Student: The target is a bacterial restriction endonuclease, or one domain of it, and the binder is a 68-residue minibinder made of three helices.
Target sequence: MINENLLKLIKYYTTKNTDEFLKELSSLSKPTLISVFCDLLTLYINDKNSSKLREIITAIVSDCEILTEKLGYNGFRIEAPDTKIFCEIKPKNVNTPCVKKLDGRGQFTDYTPERFEKDRKINLKILISGFIDGKLIYIIEIPFNCLEKHILNKLRKKFGKNLKRERGNYLRTLEFSYLSYKNCEYIELIFLSENIEEYKNCLTKPFYKFLKSLKEKNK
Starting binder sequence: MDDEELRELIKRLEGLAAFLELSYPGNKEELKEAKKAAKYFMDNYDDIDPKTIFEFAFKFFKALAKGR

Co-folded model of the target and the binder:
């Protein structure tokens, strides 16, 4: 469980509301401030994939809550009192001078036909975010069905046409990029940095054009 | 009483910051900010400046967002 004061400070950091951020820090007691810093360090120590803060930022901006339970997903939304929609958050970061570039990619690890059926059944949402030097640049949301053909093709290559899996056998990584979902009609652009032109050398040229086309469709 | 609990929290923060520095001995300038923050809290408990806290938090959040 993430400390409520830590989540609040991350939210203010994410929105760049500097005056509110300073005001909020000034309102916290000294023991609380120190406890928040302890929790920040603990988060960093425990972040095995070096992605936890980016997952939290993506969730906050996308109106998702972070899921800490052992369900295999890292986010959720409540659409109605009894309706929970699960999210998979895929936050990629590249650092300047951007030898590696953003292309709308994400991946699943240790993937199986059984997980495919689960993901399809629950109407999973995929949040695909990109960061440059830790600064949020974009969030794309797609429903799982935008990836079904791509994933099924990968699963069939690994497990055969009948998707027959022996125990302990996994598709170790299943990668996708914007090419896997670019033609899906249910793509939603949740966030795009106002300064995208300043970062265009950190995006592949086709993906930059794709993001611009998504923004035009949101008009 | 409350001062004793606070002093214990400051020592925990210092220990965590030192542990991070030792665990990631490459040039982790942002991680060294955690050690500086612990020392700042120890040395300036009665006169903590919110702007200084803001500066530590911002640097550390940026470091975490970029990853190791």
């Amino acid at each position: 469980m993430i400390n409520e004061n830590l989540l609040k400070l991350i939210k203010y950091y994410t929105t760049k509301n500097t005056d509110e951020f300073l005001k909020e820090l000034s309102s916290l007691s000294k023991p609380t401030l120190i406890s928040v810093f302890c929790d920040l360090l603990t988060l960093y120590i425990n972040d095995k994939n070096s992605s936890k803060l980016r997952e939290i930022i993506t969730a906050i901006v996308s109106d998702c809550e972070i899921l800490t339970e052992k369900l295999g997903y890292n986010g959720f939304r409540i659409e109605a009192p009894d309706t929970k929609i699960f999210c998979e958050i895929k936050p990629k970061n590249v650092n300047t001078p951007c030898v590696k570039k953003l292309d709308g990619r994400g991946q699943f690890t240790d993937y199986t036909p059984e997980r495919f059926e689960k993901d399809r059944k629950i109407n999973l949402k995929i949040l695909i975010s990109g960061f440059i030097d830790g600064k949020l640049i974009y969030i794309i949301e797609i429903p799982f069905n935008c990836l079904e053909k791509h994933i099924l093709n990968k699963l069939r290559k690994k497990f055969g046409k009948n998707l027959k899996r022996e125990r302990g056998n996994y598709l170790r990584t299943l990668e996708f990029s914007y090419l896997s979902y670019k033609n899906c009609e249910y793509i939603e652009l949740i966030f795009l940095s106002e300064n995208i032109e300043e970062y265009k050398n950190c995006l592949t040229k086709p993906f930059y054009k794709f993001l611009k086309s998504l923004k035009e469709k949101n008009k | 009483m409350d001062d004793e609990e606070l002093r214990e929290l400051i020592k925990r923060l210092e220990g965590l910051a030192a542990f991070l520095e030792l665990s990631y001995p490459g040039n982790k300038e942002e991680l060294k900010e955690a050690k500086k923050a612990a020392k700042y809290f120890m040395d300036n408990y009665d006169d903590i400046d919110p702007k200084t806290i803001f500066e530590f938090a911002f640097k550390f959040f940026k470091a975490l967002a970029k990853g190791r």
Where on the target does the binder sit?

Tutor: It sits on a largely greasy surface built from the target's helices. Target residues L6, L9, I10, Y13, F21 and L25 line one part, and L33, I34, F37, C38, L40, L41, Y44 and I45 line another. Polar groups lie around them, including K30, S50, N93 and D133. Binder helix 1 runs along I34, C38 and I45, while helix 3 supplies most of the aromatic side chains, with F61 reaching L6, L9, I10, Y13 and F21. Both the structures and the effects on binding discussed here are computed, and no experiment has tested them.

Student: Take the starting design as the template. The first variant has three substitutions: L to I at position 6, P to L at position 50 and F to L at position 60. What happens?

Tutor: Predicted binding is weaker, so the template stays as it is. In the template, L6 on helix 1 touches the target's K30 and I34, P50 at the start of helix 3 meets S26, and F60 further along that helix covers L40 and L41. The variant's modelled pose is too uncertain to show what replaces those contacts. Leucine lacks phenylalanine's flat ring, which may matter at position 60, but three changes made together can't be separated.

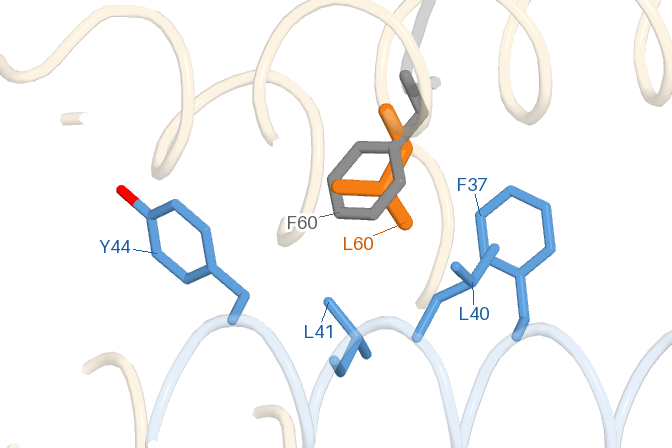
F to L at position 60 of the binder, with the old side chain in gray, the new one in orange and target residues F37, L40, L41 and Y44 in blue. Only one of the repeated predictions is pictured each time, with dashes for its possible hydrogen bonds; the text follows the consensus of the predictions, so the two can differ.

Student: Next is a single substitution on helix 3, F to L at position 56. F56 lies against the target's F37. Does leucine do as well there?

Tutor: No, this one is expected to hurt, and F56 is kept. The new pose is again too unsure to read contacts from. A likely reason is the loss of an aromatic ring facing another aromatic ring, since leucine is greasy but smaller and not flat.

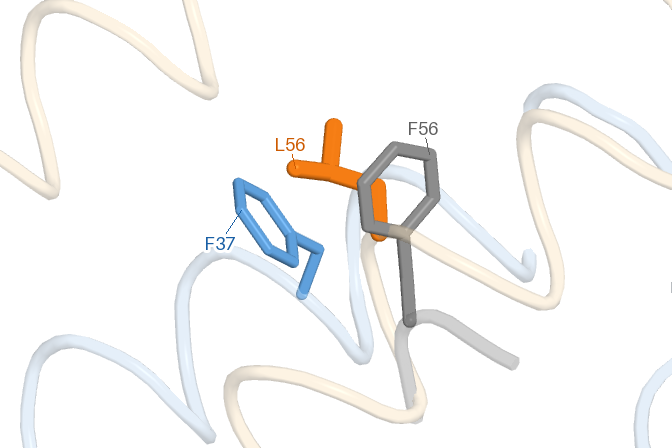
F to L at position 56, shown with target residue F37.

Student: Now helix 1: I to L at position 10, where the isoleucine rests on the target's I34. The two side chains are nearly the same size. Does it matter?

Tutor: Predicted affinity rises by a large margin, and L10 becomes part of the template. Curiously, L10 itself touches I34 only lightly. The gains appear elsewhere: M1 reaches P31, Y45 reaches I34, and R12 forms a salt bridge with D39. Against that, L6 loses K30 and I34, and L13 loses L41. The swap keeps the position greasy, but the local contacts don't explain so large a gain.

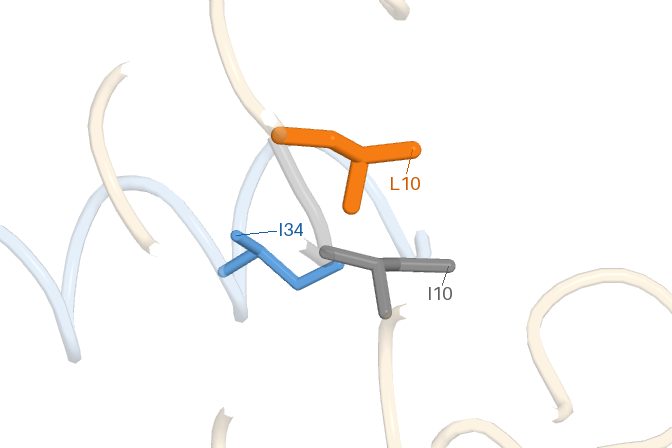
I to L at position 10, shown with target residue I34.

Student: With L10 in place, the next variant pairs A to F at position 34, on helix 2, with F to L at position 61, on helix 3. How does it fare?

Tutor: Predicted binding is much weaker, and neither substitution is kept. A34 makes only light contact with the target's F37 and L41, whereas F61 is buried among L9, I10, Y13, L40 and L53. The variant has no dependable pose, so its new contacts are unknown. Phenylalanine is far bulkier than alanine and may crowd position 34, though the smaller side chain at position 61 could be just as much to blame.

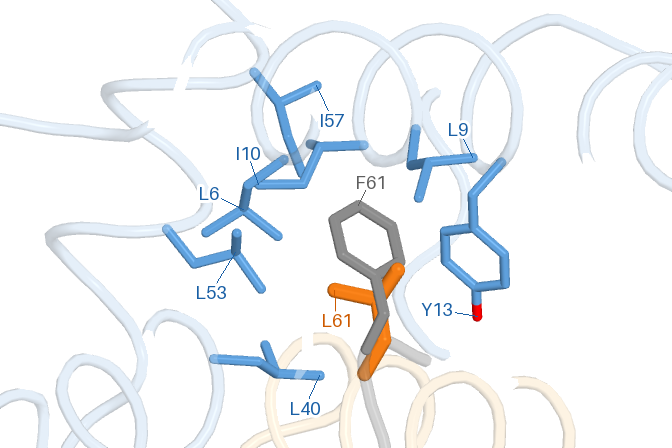
F to L at position 61, shown with target residues L6, L9, I10, Y13, L40, L53 and I57.

Student: Position 65, near the end of helix 3, holds an alanine that touches the target's G134, while its backbone hydrogen-bonds to R54. What does A to M do there?

Tutor: Predicted binding is reduced, so alanine remains. That is surprising from the contacts alone: M65 keeps G134 and the backbone bond to R54, and adds Y13 and L53. L20 also gains L41, and R68 gains a hydrogen bond to the backbone of Y44. Nothing visible accounts for the drop, which is a reminder that more contact isn't automatically better.

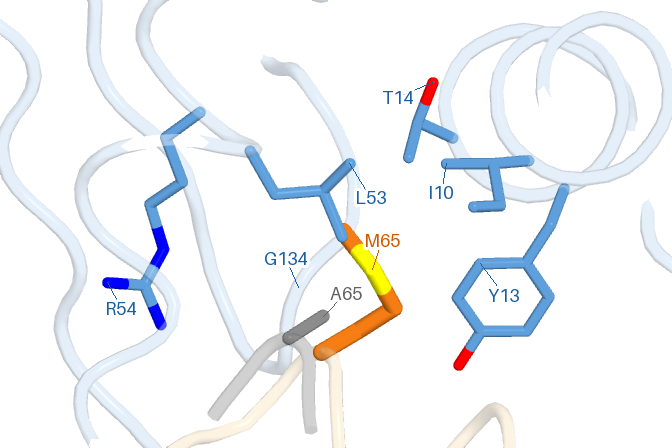
A to M at position 65, shown with target residues I10, Y13, T14, L53, R54 and G134.

Student: A to F at position 34 comes round again, this time with F to M at position 19 on helix 1, where the phenylalanine covers the target's I45. Is the result any different?

Tutor: It is expected to reduce affinity strongly, and the template is unchanged. This pose can be read: F34 makes fuller contact with F37 and L41 than alanine does, but M19 keeps only a light touch on I45, and F54 loses L33. Methionine has no ring to lay over I45, which may contribute. The two substitutions can't be told apart here.

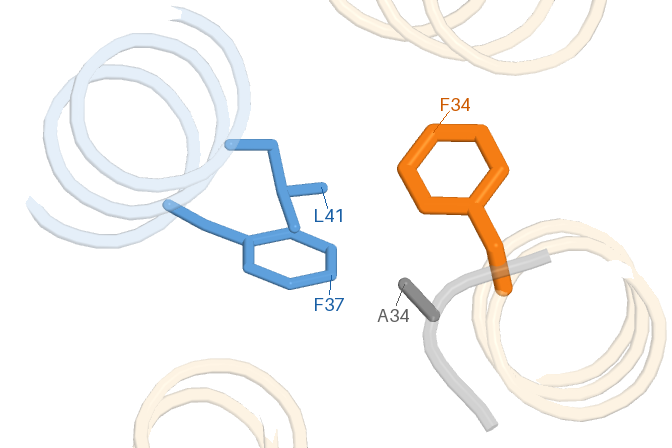
A to F at position 34, shown with target residues F37 and L41.

Student: The next variant has L to Q at position 6, F to A at position 41 and F to L at position 61. What do those three do together?

Tutor: Predicted affinity falls steeply, and all three are dropped. Q6 has no lasting contact with the target, where L6 lightly touches P31. A41 on helix 2 loses F37 altogether. L61 still reaches L9, Y13, L40 and L53 but gives up I10. Y45 also loses its contact with K30, including a backbone hydrogen bond. Alanine is probably too small to fill the place of F41, though the blame can't be assigned to one change.

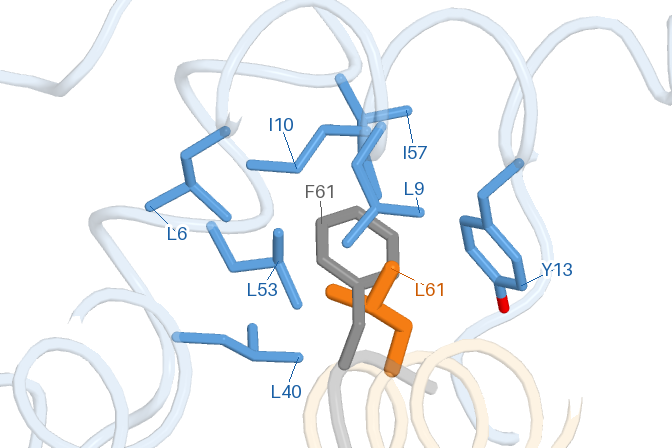
F to L at position 61, in the variant that also changes positions 6 and 41, shown with target residues L6, L9, I10, Y13, L40, L53 and I57.

Student: Another triple: R to K at position 12, I to F at position 53 and F to V at position 54. Lysine keeps the positive charge, so does the salt bridge hold?

Tutor: It doesn't, and the variant as a whole is predicted to bind far more weakly, so none of it is carried forward. K12 still touches C38 but no longer pairs with D39. F53 spreads over L9, L25, L33, V36 and F37, leaving K30 and I34. V54 keeps L22 and L25, gains F21, and loses S26 and L33. The missing charge pair may be part of the cost, but this variant can't say whether any single substitution is harmful alone.

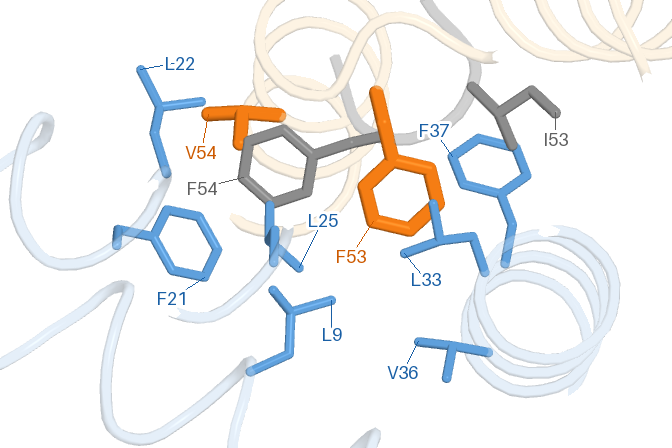
I to F at position 53 and F to V at position 54, shown with target residues L9, F21, L22, L25, L33, V36 and F37.

Student: Next come Y to R at position 45, F to Y at position 54 and A to G at position 65. What is the verdict?

Tutor: This combination is expected to hurt badly, and the template keeps Y45, F54 and A65. R45 holds its backbone hydrogen bond to K30, but its side chain no longer rests on K30 or I34. Y54 trades S26 and L33 for T18 and F21, and G65 loses its contact with G134. One plausible problem is that arginine puts a positive charge near the target's K30, which is also positive.

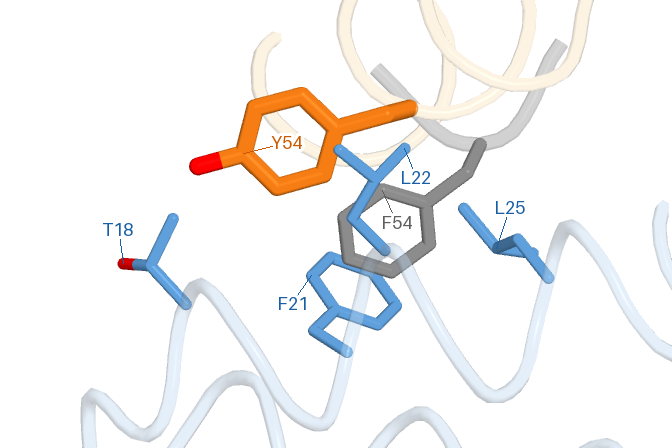
F to Y at position 54, with the old binder laid onto the new pose, shown with target residues T18, F21, L22 and L25.

Student: Now three on helix 3: F to H at position 58, F to L at position 60 and A to F at position 65. Does the larger residue at 65 make up for the smaller ones?

Tutor: Not according to the model: predicted binding is much reduced, and the template stands. F65 does gain I10, Y13, T14 and L53 while keeping G134. H58, however, loses L9 and Y12 and only brushes Y13, and L60 gives up L41 and Y44. Histidine is more polar than phenylalanine, which probably suits this greasy surface poorly, but the three effects remain mixed.

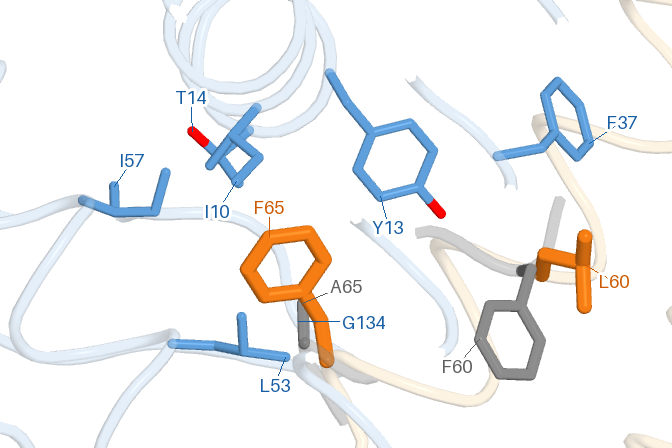
A to F at position 65 and F to L at position 60, shown with target residues I10, Y13, T14, F37, L53, I57 and G134.

Student: P to L at position 50 now appears alone. The proline opens helix 3 and touches the target's K30. What does leucine do?

Tutor: Predicted affinity drops sharply, so P50 stays. Because this is the only change, the loss belongs to it. L50 keeps K30 and even adds L33, while F54 loses its own contact with L33. That small exchange doesn't explain the size of the fall.

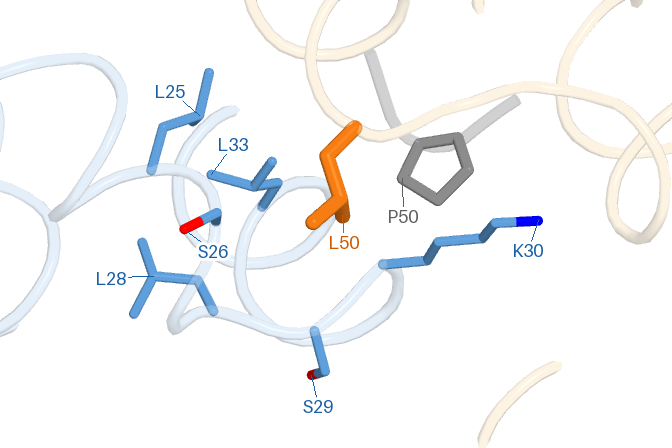
P to L at position 50, shown with target residues L25, S26, L28, S29, K30 and L33.

Student: The next triple is L to Q at position 16, F to V at position 54 and A to M at position 65. Two of those have appeared in weaker variants. What happens here?

Tutor: The trio is expected to help, and all three substitutions join the template. Q16 on helix 1 swaps C38 and L41 for I45 and a hydrogen bond to N46. V54 keeps L25 and L33 but drops L22 and S26. M65 adds Y13, T14 and L53 to G134, with the backbone bond to R54 intact. The binder also shifts, bringing L9 and L10 onto C38. A polar side chain near N46 may suit position 16, but the gain belongs to the set, not to any one member.

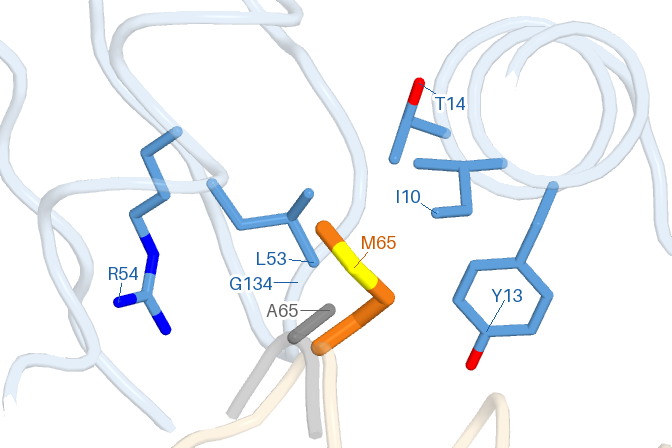
A to M at position 65, in the variant that also changes positions 16 and 54, shown with target residues I10, Y13, T14, L53, R54 and G134.

Student: From that new template, consider L to N at position 9 and F to Y at position 41. Are they tolerated?

Tutor: Predicted binding is weaker, and both are left out. N9 still touches C38, and Y41 keeps F37 while adding I34. The visible loss is indirect: L13 no longer meets C38. Asparagine is polar where leucine is greasy, a likely drawback beside this surface, although tyrosine may share the cost.

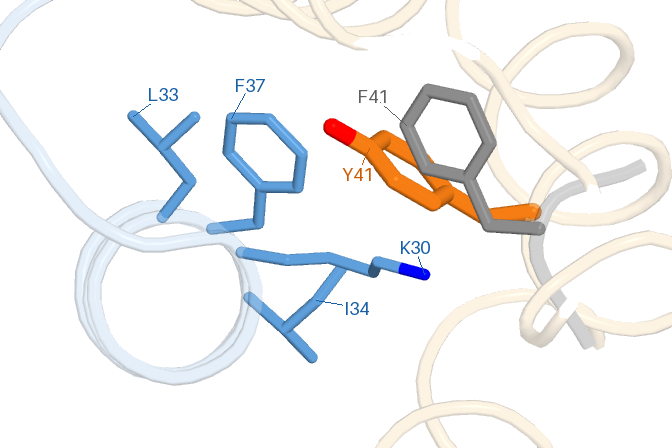
F to Y at position 41, with the old binder laid onto the new pose, shown with target residues K30, L33, I34 and F37.

Student: A57, on helix 3, only grazes the target's L25, F37 and L40. Can A to G at that position make much difference?

Tutor: It can: predicted affinity falls by a wide margin, and alanine stays. Directly, only the light touch on L40 goes. Further away, L10 loses C38, and L13 loses T42 and I45. Glycine is more flexible than alanine, so it may loosen the helix that holds the neighbouring aromatic residues in place.

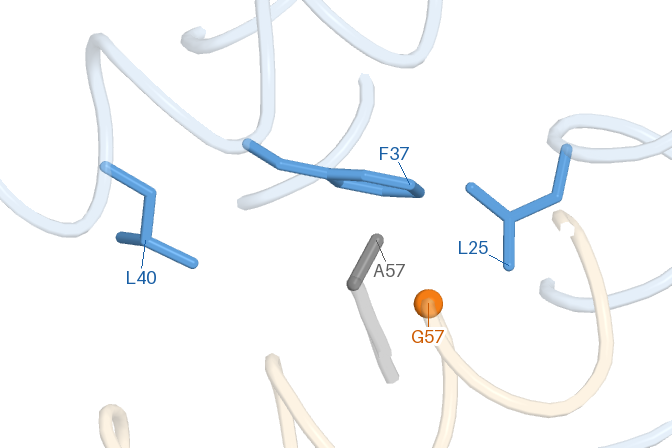
A to G at position 57, shown with target residues L25, F37 and L40.

Student: F58 sits among the target's Y13, T18, F21 and L22. What does F to N do there, with nothing else changed?

Tutor: It is expected to weaken binding greatly, so F58 is retained. N58 keeps only L22. Q16 gains a hydrogen bond to T42, but L13 loses T42 and I45. A small polar side chain is probably a poor substitute for a large aromatic one in this greasy setting.

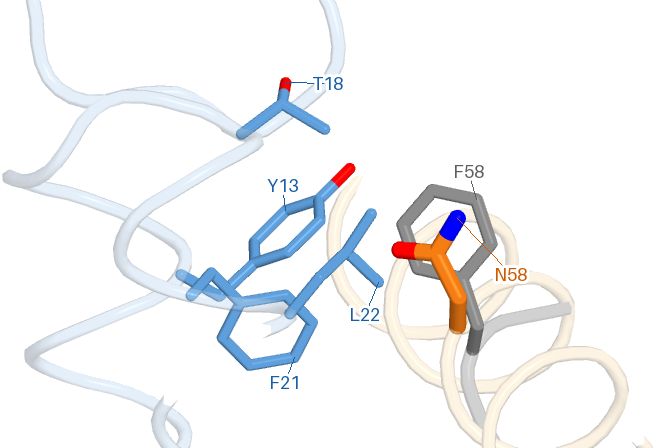
F to N at position 58, shown with target residues Y13, T18, F21 and L22.

Student: Next, Y to D at position 24, in the loop after helix 1, together with M to T at position 65. Do they improve the template or set it back?

Tutor: Predicted binding is improved, and both D24 and T65 enter the template. Y24 only grazes K48, and D24 makes no steady contact at all. T65 is shorter than methionine and gives up T14 and L53, yet it keeps Y13, G134 and the backbone bond to R54. Elsewhere A34 gains L41 and I53 gains K30, while Q16 loses its bond to N46. The contacts don't clearly explain the gain, and the pair can't be split.

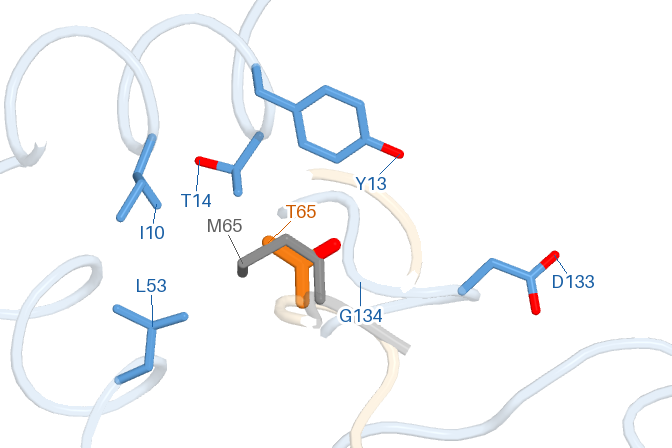
M to T at position 65, shown with target residues I10, Y13, T14, L53, D133 and G134.

Student: On that template, try L to Q at position 13, F to Y at position 61 and K to L at position 66. How does this variant do?

Tutor: Predicted binding is far weaker, and none of the three is adopted. Q13 gains hydrogen bonds to T42 and to the backbone of C38 but loses I45. Y61 keeps I10, Y13 and L40 and gains L53, but loses L6, L9, F21, L25 and V36. L66 loses N95 and its backbone bonds to R54 and N93. Tyrosine's added hydroxyl may fit badly in the greasy pocket around position 61, though the other two changes could also contribute.

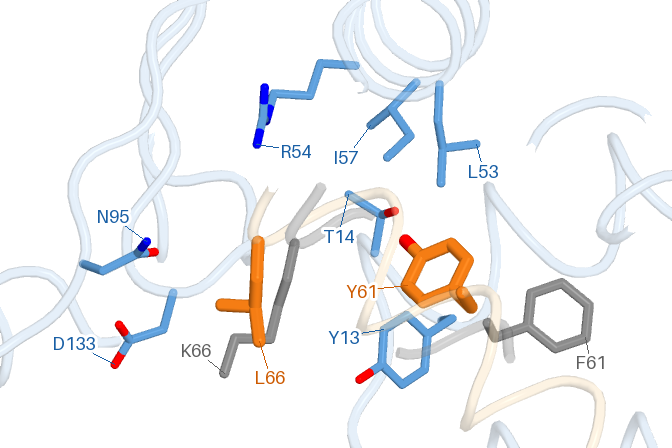
F to Y at position 61 and K to L at position 66, shown with target residues Y13, T14, L53, R54, I57, N95 and D133.

Student: Now T to I at position 65 with R to M at position 68, the binder's last residue. What changes?

Tutor: The pair is expected to reduce affinity, so T65 and R68 remain. I65 keeps all of threonine's contacts and adds I10. M68 still touches Y44 and reaches K48, but the hydrogen bond from R68 to the backbone of Y44 is gone. Methionine's side chain can't replace that polar interaction, which may explain part of the loss.

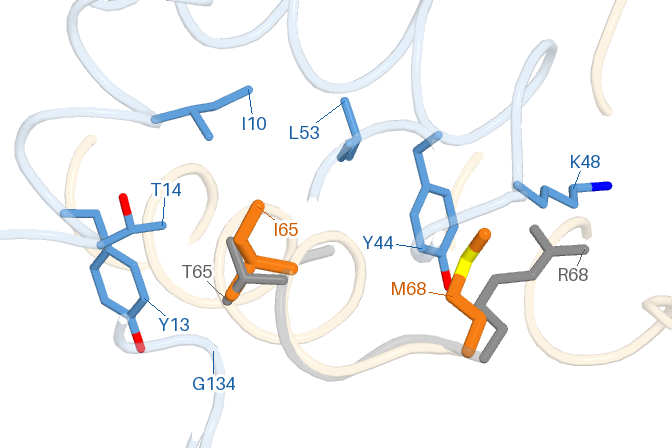
T to I at position 65 and R to M at position 68, shown with target residues I10, Y13, T14, Y44, K48, L53 and G134.

Student: Which design comes out best overall?

Tutor: It is the template carrying L10, Q16, D24, V54 and T65. Its predicted binding is far stronger than that of the starting design, and its modelled interface is confident.
Final binder sequence: MDDEELRELLKRLEGQAAFLELSDPGNKEELKEAKKAAKYFMDNYDDIDPKTIVEFAFKFFKALTKGR

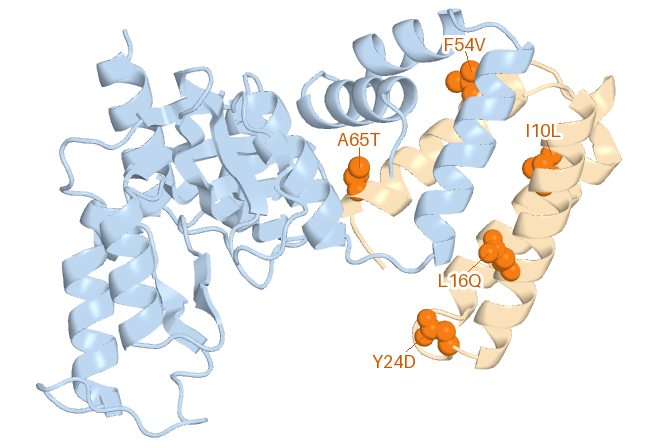
The whole final complex, with the target in pale blue, the binder in pale orange and the side chains that differ from the start as orange spheres.

Student: So what does this target want from a binder?

Tutor: The predictions favor a greasy, largely aromatic face on helix 3. F56 against F37, and F58 among Y13, T18, F21 and L22, have the clearest support, because changing either one alone weakens predicted binding. F61 fills the pocket formed by L6, L9, I10, Y13 and F21, and F60 covers F37, L41 and Y44. Every variant that alters either does worse, but always alongside other changes. P50 and A57 also look worth keeping, since each single substitution there costs a lot despite modest contacts.

On helix 1, leucine at position 10 is the one gain that stands on its own. Leucines at positions 9 and 13 serve the greasy surface around C38, L41 and I45, and the polar replacements tried there come only in weaker combinations. Q16 and V54 are favored as part of a set. V54 also appears in a much weaker variant, so its value seems to depend on its partners.

Position 65 calls for restraint. Threonine is in the best design, methionine hurts alone but appears in a helpful trio, and glycine, phenylalanine and isoleucine occur only in losing combinations. At the edges, the predictions favor keeping K66 near N95 and D133, and R68 for its bond to the backbone of Y44, with the caveat that neither is tested alone.

What to avoid, then, is trading the helix 3 aromatics for smaller or more polar side chains, loosening that helix with glycine at position 57, or adding bulk just to collect contacts. Several variants here gain contacts and are still predicted to bind less well.